Substitutions in a minibinder against a DUF6314 protein

The target was a DUF6314 domain-containing protein from Oceanospirillales.

Target sequence: MYAMKASAVSLYFLGDWKANRVISGFGEITGQATFQVNDQHDDYLDFQEAMVLPSAQNKEQKPNAFRTYEYRMTSEGFDIYFSDGATKGDLFLSFAFTQASILTSHHLCIKDHYDATFAFLSDDEFELSFSVVGPKKDYSIRTRFTRI

Starting binder sequence: MEISINITGDSEELKEIFEDAAERLKERGFASSPLALAIHKILKFPEIEIRIKVKLDEEKGTADLKISGSGSVAYVTVSIEELLEIFS

Structure prediction before any mutation:
Amino acid sequence: MYAMKASAVSLYFLGDWKANRVISGFGEITGQATFQVNDQHDDYLDFQEAMVLPSAQNKEQKPNAFRTYEYRMTSEGFDIYFSDGATKGDLFLSFAFTQASILTSHHLCIKDHYDATFAFLSDDEFELSFSVVGPKKDYSIRTRFTRI
Amino acid sequence: MEISINITGDSEELKEIFEDAAERLKERGFASSPLALAIHKILKFPEIEIRIKVKLDEEKGTADLKISGSGSVAYVTVSIEELLEIFS
Repeated sequence: MYAMKASAVSLYFLGDWKANRVISGFGEITGQATFQVNDQHDDYLDFQEAMVLPSAQNKEQKPNAFRTYEYRMTSEGFDIYFSDGATKGDLFLSFAFTQASILTSHHLCIKDHYDATFAFLSDDEFELSFSVVGPKKDYSIRTRFTRI
Repeated sequence: MEISINITGDSEELKEIFEDAAERLKERGFASSPLALAIHKILKFPEIEIRIKVKLDEEKGTADLKISGSGSVAYVTVSIEELLEIFS
């Protein structure tokens, strides 16, 4: 996948995705994610994921962990905003399109550093990864999204 | 009956609170508590606030938990015995 254009990225994201997440030291969890056009802003996409956390009480393996973000398209790339909780409306990550298919961003949550990479792997696959380093954190999260 | 709990802090404070809870559960024989697991997974992301809503089912002896952070939520069910050890 070569450089992604801002005018094409909304169409690329829209729809349903299978999610495979690997968290260093824990293993792999799976689920689904969706991007939907925001009701109030045509340039915004609502991102929602539904993951299955292991639990003795989750015998049916139903999704039991959910996360949302708001993706905002910009002239140079896209920004990811927190969409719930105490940080709602705050910028999480900002990505600018380049000649390379891999984009990077950084977020500081108090003392924890989140270094993120975003890779468009094909027409039907992308990956978002974090390297997280802080006083009590040192791990990585990699989520591979595959178009359903 | 529904109980709401809000816990605010940086990731170090939140982690210490829930590690202390997990240690108490381990001492009482609940080493793999679904609550501790769900919170630990949520805390891998940038959280400064955790909200917990508890709905009790006394006939089943269980509690349904809604655990929310910044843009995240997890739903788990635990035994009331397990839940009481967290708050003892």

All structures and effects on binding described here were predicted by computation, and none was measured.

1. The predicted effect of F45D+Y75N on binding, judged against the starting design, was a reduction. The binder's loop residue F45 had rested against target R67 and I141, and its strand residue Y75 against target F66. The mutant could not be placed reliably on the target. Loss of either ring, or the new charge, may have been responsible.

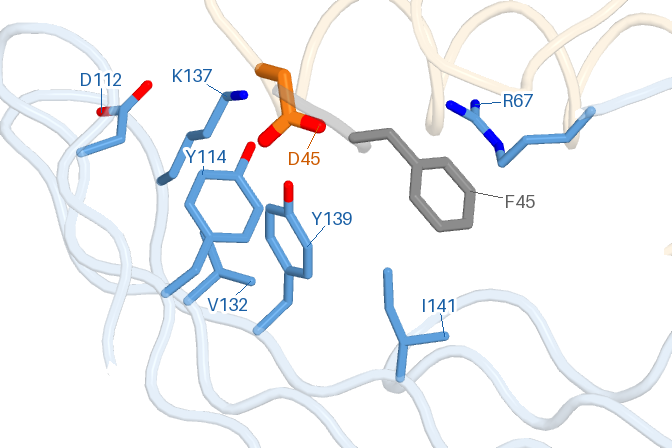
F45D overlaid on the earlier pose, with the old side chain gray, the new one orange and target residues, including R67 and I141, blue. These views use one predicted model apiece and draw its polar contacts as dashes; the text counts only contacts that most of the models share.

2. Following F30K, the complex showed impaired binding in the prediction. F30 lay in a binder loop with no consistent target contact, and the mutant's placement was uncertain, so contacts did not explain the loss.

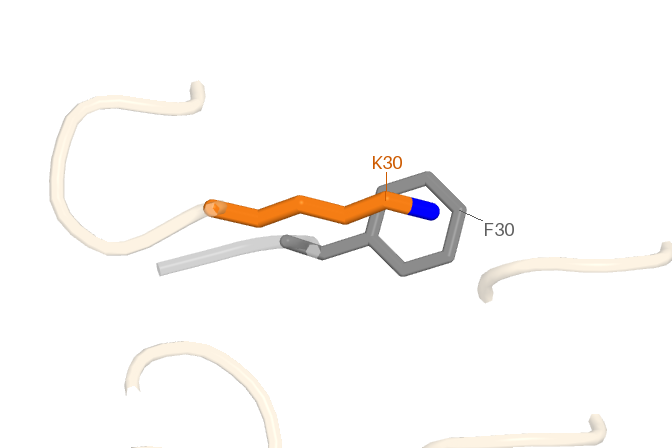
F30K overlaid on the earlier pose, with no target residue near enough to draw.

3. L43F+E47R was modelled as an affinity-reducing change. L43, in the binder's second helix, had made a backbone hydrogen bond to target K137, while loop residue E47 formed a salt bridge with target R67. No dependable pose emerged, but the charge reversal plausibly turned attraction into repulsion. The bulkier F43 may also have contributed.

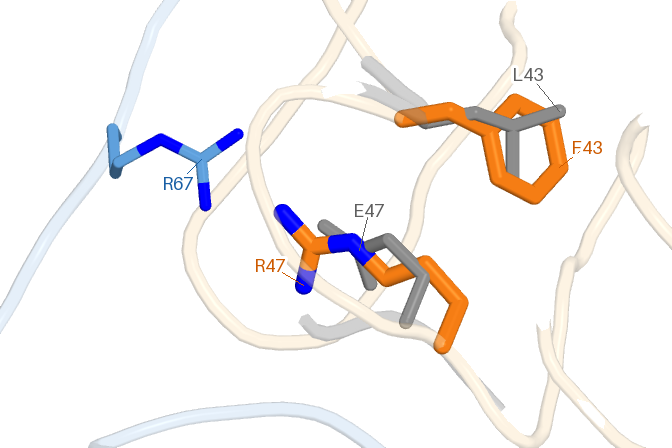
L43F+E47R overlaid on the earlier pose beside target R67.

4. The F45Y+I48N mutant was predicted to bind less strongly, and its position was unresolved. It added a hydroxyl to the ring beside target R67 and I141, and put an amide where the binder's loop residue I48 had touched target A86, T87 and I110. Either polar group could have been costly to bury.

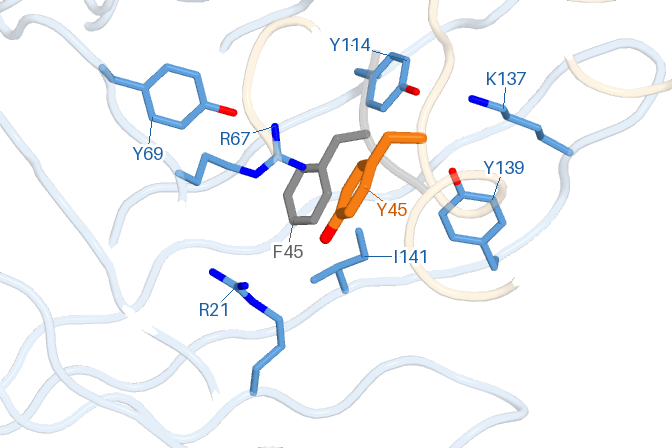
F45Y overlaid on the earlier pose near target R67, Y114 and I141.

5. With the starting design still the running best, S70G lowered predicted affinity. The binder's loop serine had hydrogen-bonded to target T87. Glycine has no hydroxyl and loosens the backbone, either of which might explain why the mutant found no well-defined pose.

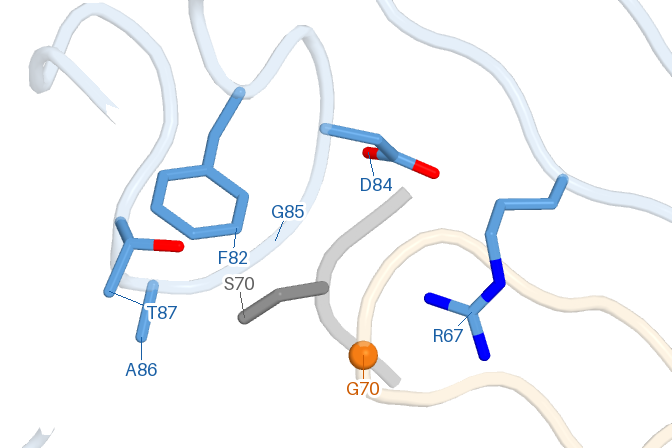
S70G overlaid on the earlier pose near target G85, A86 and T87.

6. The computed effect of H40V on binding was an improvement. Both side chains, on the binder's second helix, lay against target F26, and the nonpolar valine perhaps suited that ring better. Elsewhere, binder S11 lost its hydrogen bond to target D112 and binder E12 approached that like charge, neither an obvious benefit. H40V was carried forward.

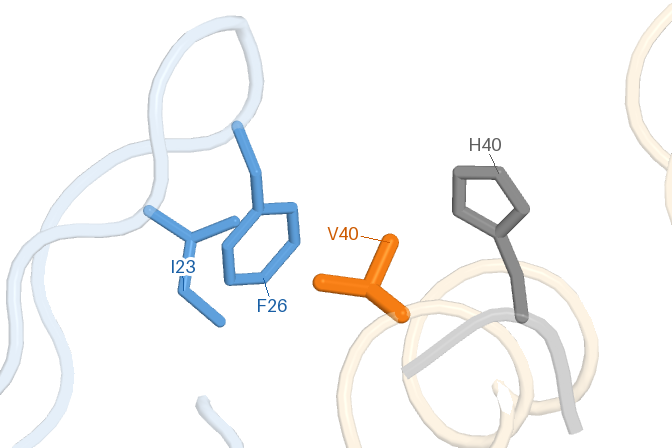
H40V beside target I23 and F26.

7. Following K44D+S70A, modelled binding was impaired relative to the new running best. Binder K44, ending the second helix, had leaned on target I23 and Y139; aspartate instead hydrogen-bonded to Y139 and touched target I141. Binder A70 lost the bond to target T87, a likely cost given mutant 5, although the two effects were not separated.

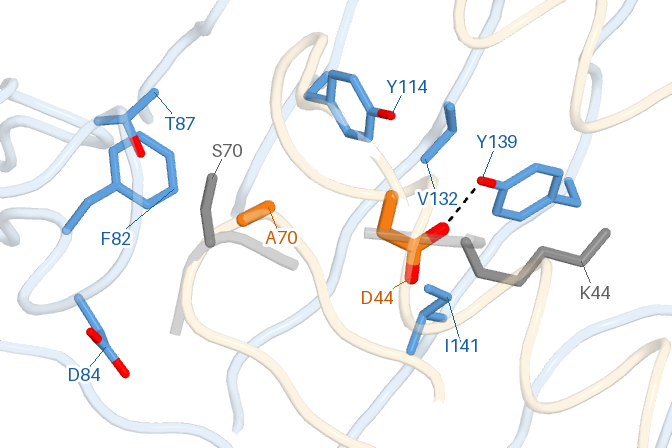
K44D+S70A with target T87, Y139 and I141.

8. F45N alone was a strongly affinity-reducing change in the prediction. In the running best, F45 nestled among target R21, R67, F130 and I141. The mutant had no reliable placement, suggesting that a small amide could not replace the ring's packing in this background.

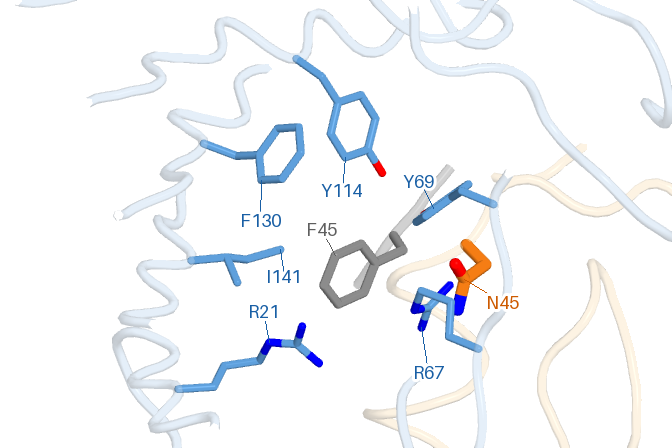
F45N overlaid on the earlier pose among target R21, R67, F130 and I141.

9. The L37E+A38L mutant was expected to bind less strongly. On the binder's second helix, L37 had contacted target F26, and A38 had grazed target L53. A charge beside the ring or crowding from the new leucine could have interfered, but the pose was too uncertain to tell.

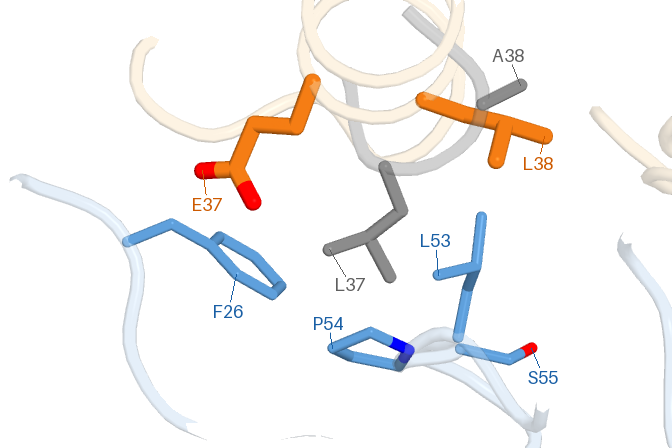
L37E+A38L near target F26, L53 and P54.

10. With the running best as the baseline, G69Q+S72F sharply lowered predicted affinity. The binder's loop residue G69 had brushed target G85, and S72, in its fourth strand, had sat against target R67. The larger side chains may have lacked room, though no trustworthy pose showed this.

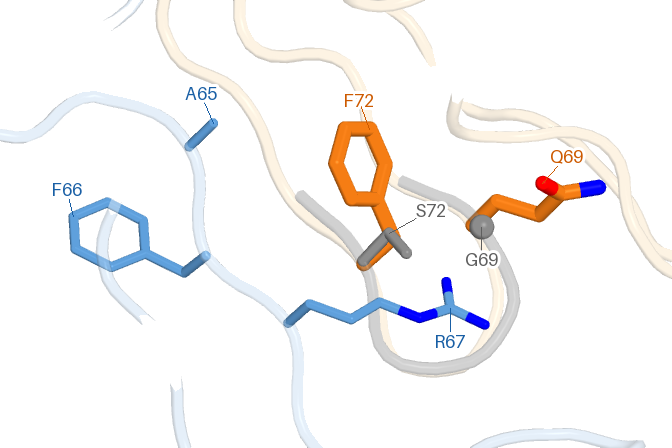
G69Q+S72F with target A65, F66 and R67.

11. The predicted effect of I48V on binding was a reduction, and the mutant's placement was doubtful. Binder I48 had reached target A86, T87 and I110. Valine is also branched and nonpolar but one carbon smaller, so reach probably mattered here.

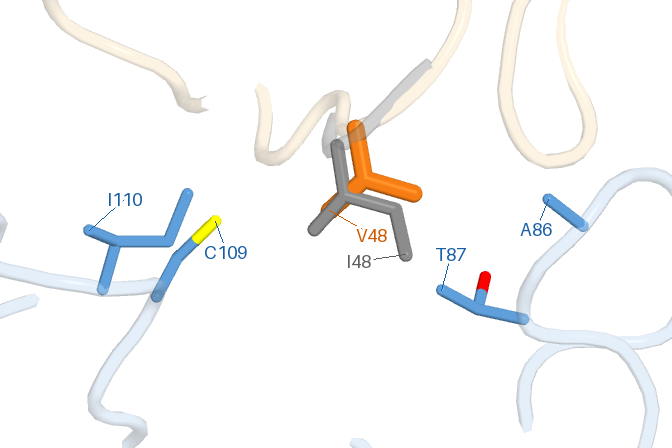
I48V near target A86, T87 and I110.

12. Following R28K+K41F, the complex showed greatly improved predicted binding. Binder K41, on the second helix, had touched only target L53. Phenylalanine settled among target E49, M51, A65, F66 and R67, and its backbone hydrogen-bonded to R67. The binder's first helix also gained contacts, including a salt bridge from E19 to target K137. Position 28 in that helix had no persistent contact before or after, making burial of the new ring the likelier cause, though it was not tested alone. Both substitutions were carried forward.

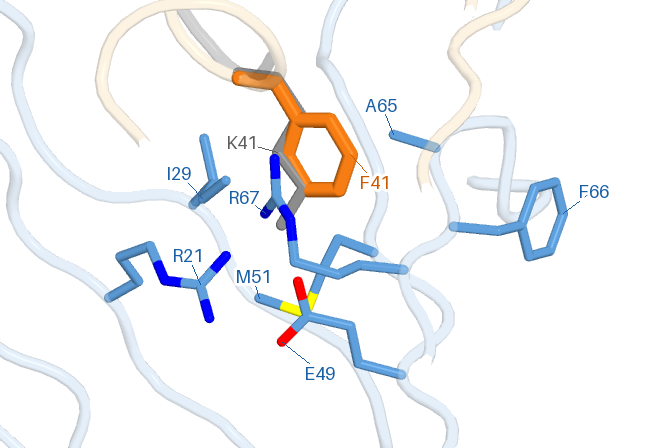
K41F among target E49, M51, A65, F66 and R67.

13. A38L+S70A was computed to be a strongly affinity-reducing change. Binder L38 met target L53 more fully than alanine had, but A70 gave up hydrogen bonds to target T87 and the backbone of A86. The binder's first helix also lost contacts with target G25 and F26. These losses apparently outweighed the added packing.

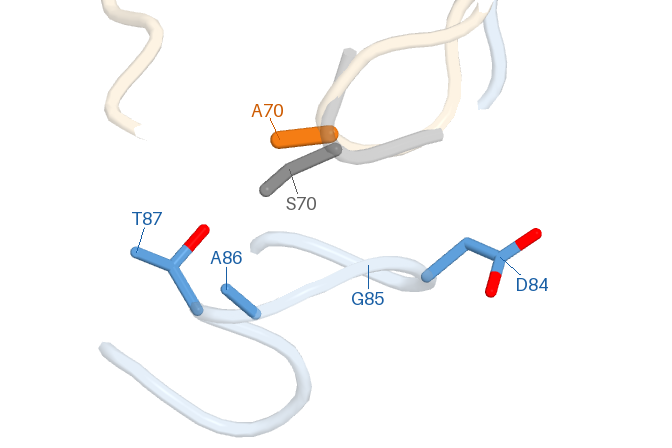
S70A beside target D84, G85, A86 and T87.

14. The K44S+F45N mutant was predicted to bind more strongly. Binder position 44 traded contacts with target I23, Y114 and Y139 for packing against I141, which F45 had previously touched. N45 kept the contact with target R67 and the backbone bond to Y114, and added a hydrogen bond to target Y69. Since F45N had fared badly in mutant 8, its effect appeared to depend on context, perhaps because S44 or F41 now supplied packing nearby. Both substitutions joined the running best.

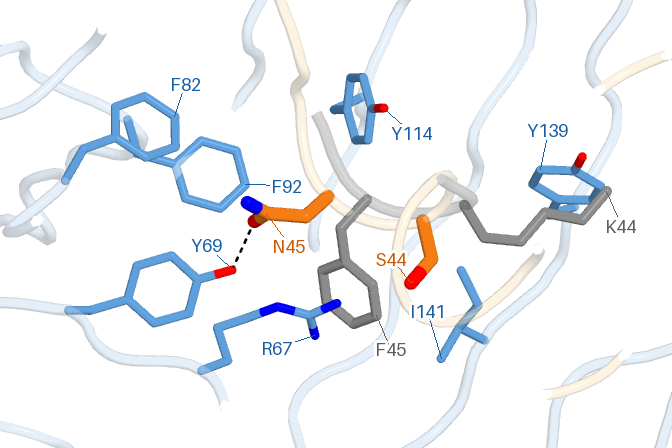
K44S+F45N with target R67, Y69, Y114 and I141.

15. Against that baseline, E47F+Y75N greatly lowered modelled affinity. Binder position 47 made only glancing contacts with either side chain. N75 preserved the backbone bonds to target N64 but lost tyrosine's packing against N64 and F66, suggesting that strand pairing benefited from a ring lying across it. A poorly buried F47 could also have been costly.

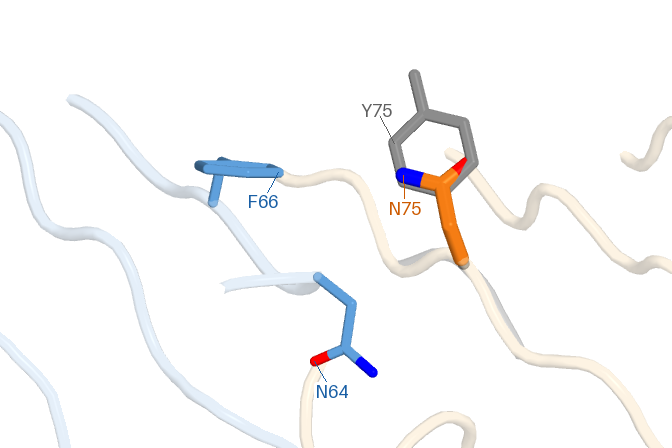
Y75N beside target N64 and F66.

16. The predicted effect of F41I+L43Q on binding was a large reduction. Binder I41 kept the backbone bond to target R67 but touched target I23 and I29 instead of M51, A65 and F66. Binder Q43 lost leucine's contacts with target K137, and its backbone bonded to Y139 instead. Isoleucine probably could not fill the ring's space, although either substitution may have caused the decline.

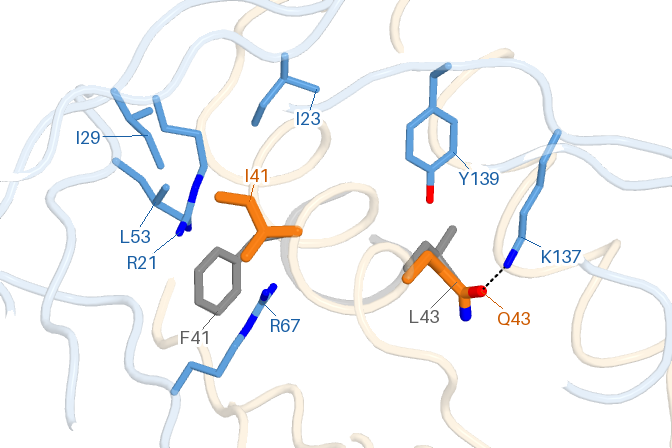
F41I+L43Q with target I23, I29, R67, K137 and Y139.

The best design overall was mutant 14, which carried R28K+H40V+K41F+K44S+F45N. Its interface was modelled with confidence, and its predicted binding was far better than that of the start.

Final binder sequence: MEISINITGDSEELKEIFEDAAERLKEKGFASSPLALAIVFILSNPEIEIRIKVKLDEEKGTADLKISGSGSVAYVTVSIEELLEIFS

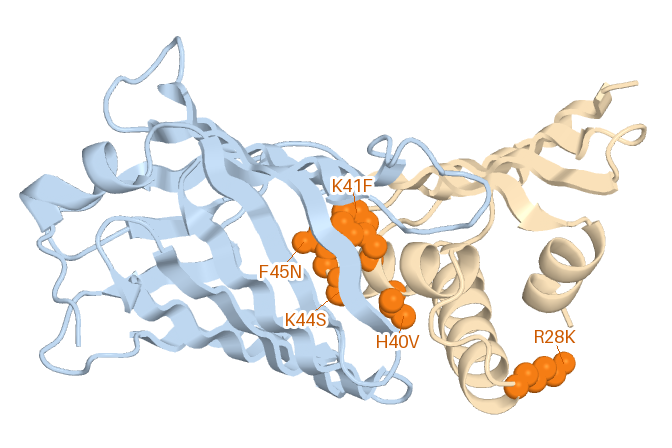
The final complex, with the target pale blue, the binder pale orange and the substituted side chains as orange spheres.

Against this target, the predictions favored a nonpolar face on the binder's second helix: valine at 40 against target F26 and, on the evidence of paired substitutions, an aromatic ring at 41 beside target M51 and F66, with leucines at 37 and 43. Asparagine at 45, bonded to target Y69, was favored only in a design that also had K28, F41 and the small S44; earlier designs did better with phenylalanine. In the same loop, the untested P46 lay among target F82, F92 and Y114, and position 48 preferred the full length of isoleucine.

The predictions also favored a serine hydroxyl at binder position 70, near target T87, and kept backbone pairing from binder G71, V73 and Y75 to target T68, F66 and N64, with tyrosine preferred at 75. They argued against trimming I48, removing the S70 hydroxyl or putting lysine at 30. Less certainly, because each came with a second substitution, they disfavored acids at 37, 44 and 45, arginine or phenylalanine at 47, and added bulk at 38, 69 and 72.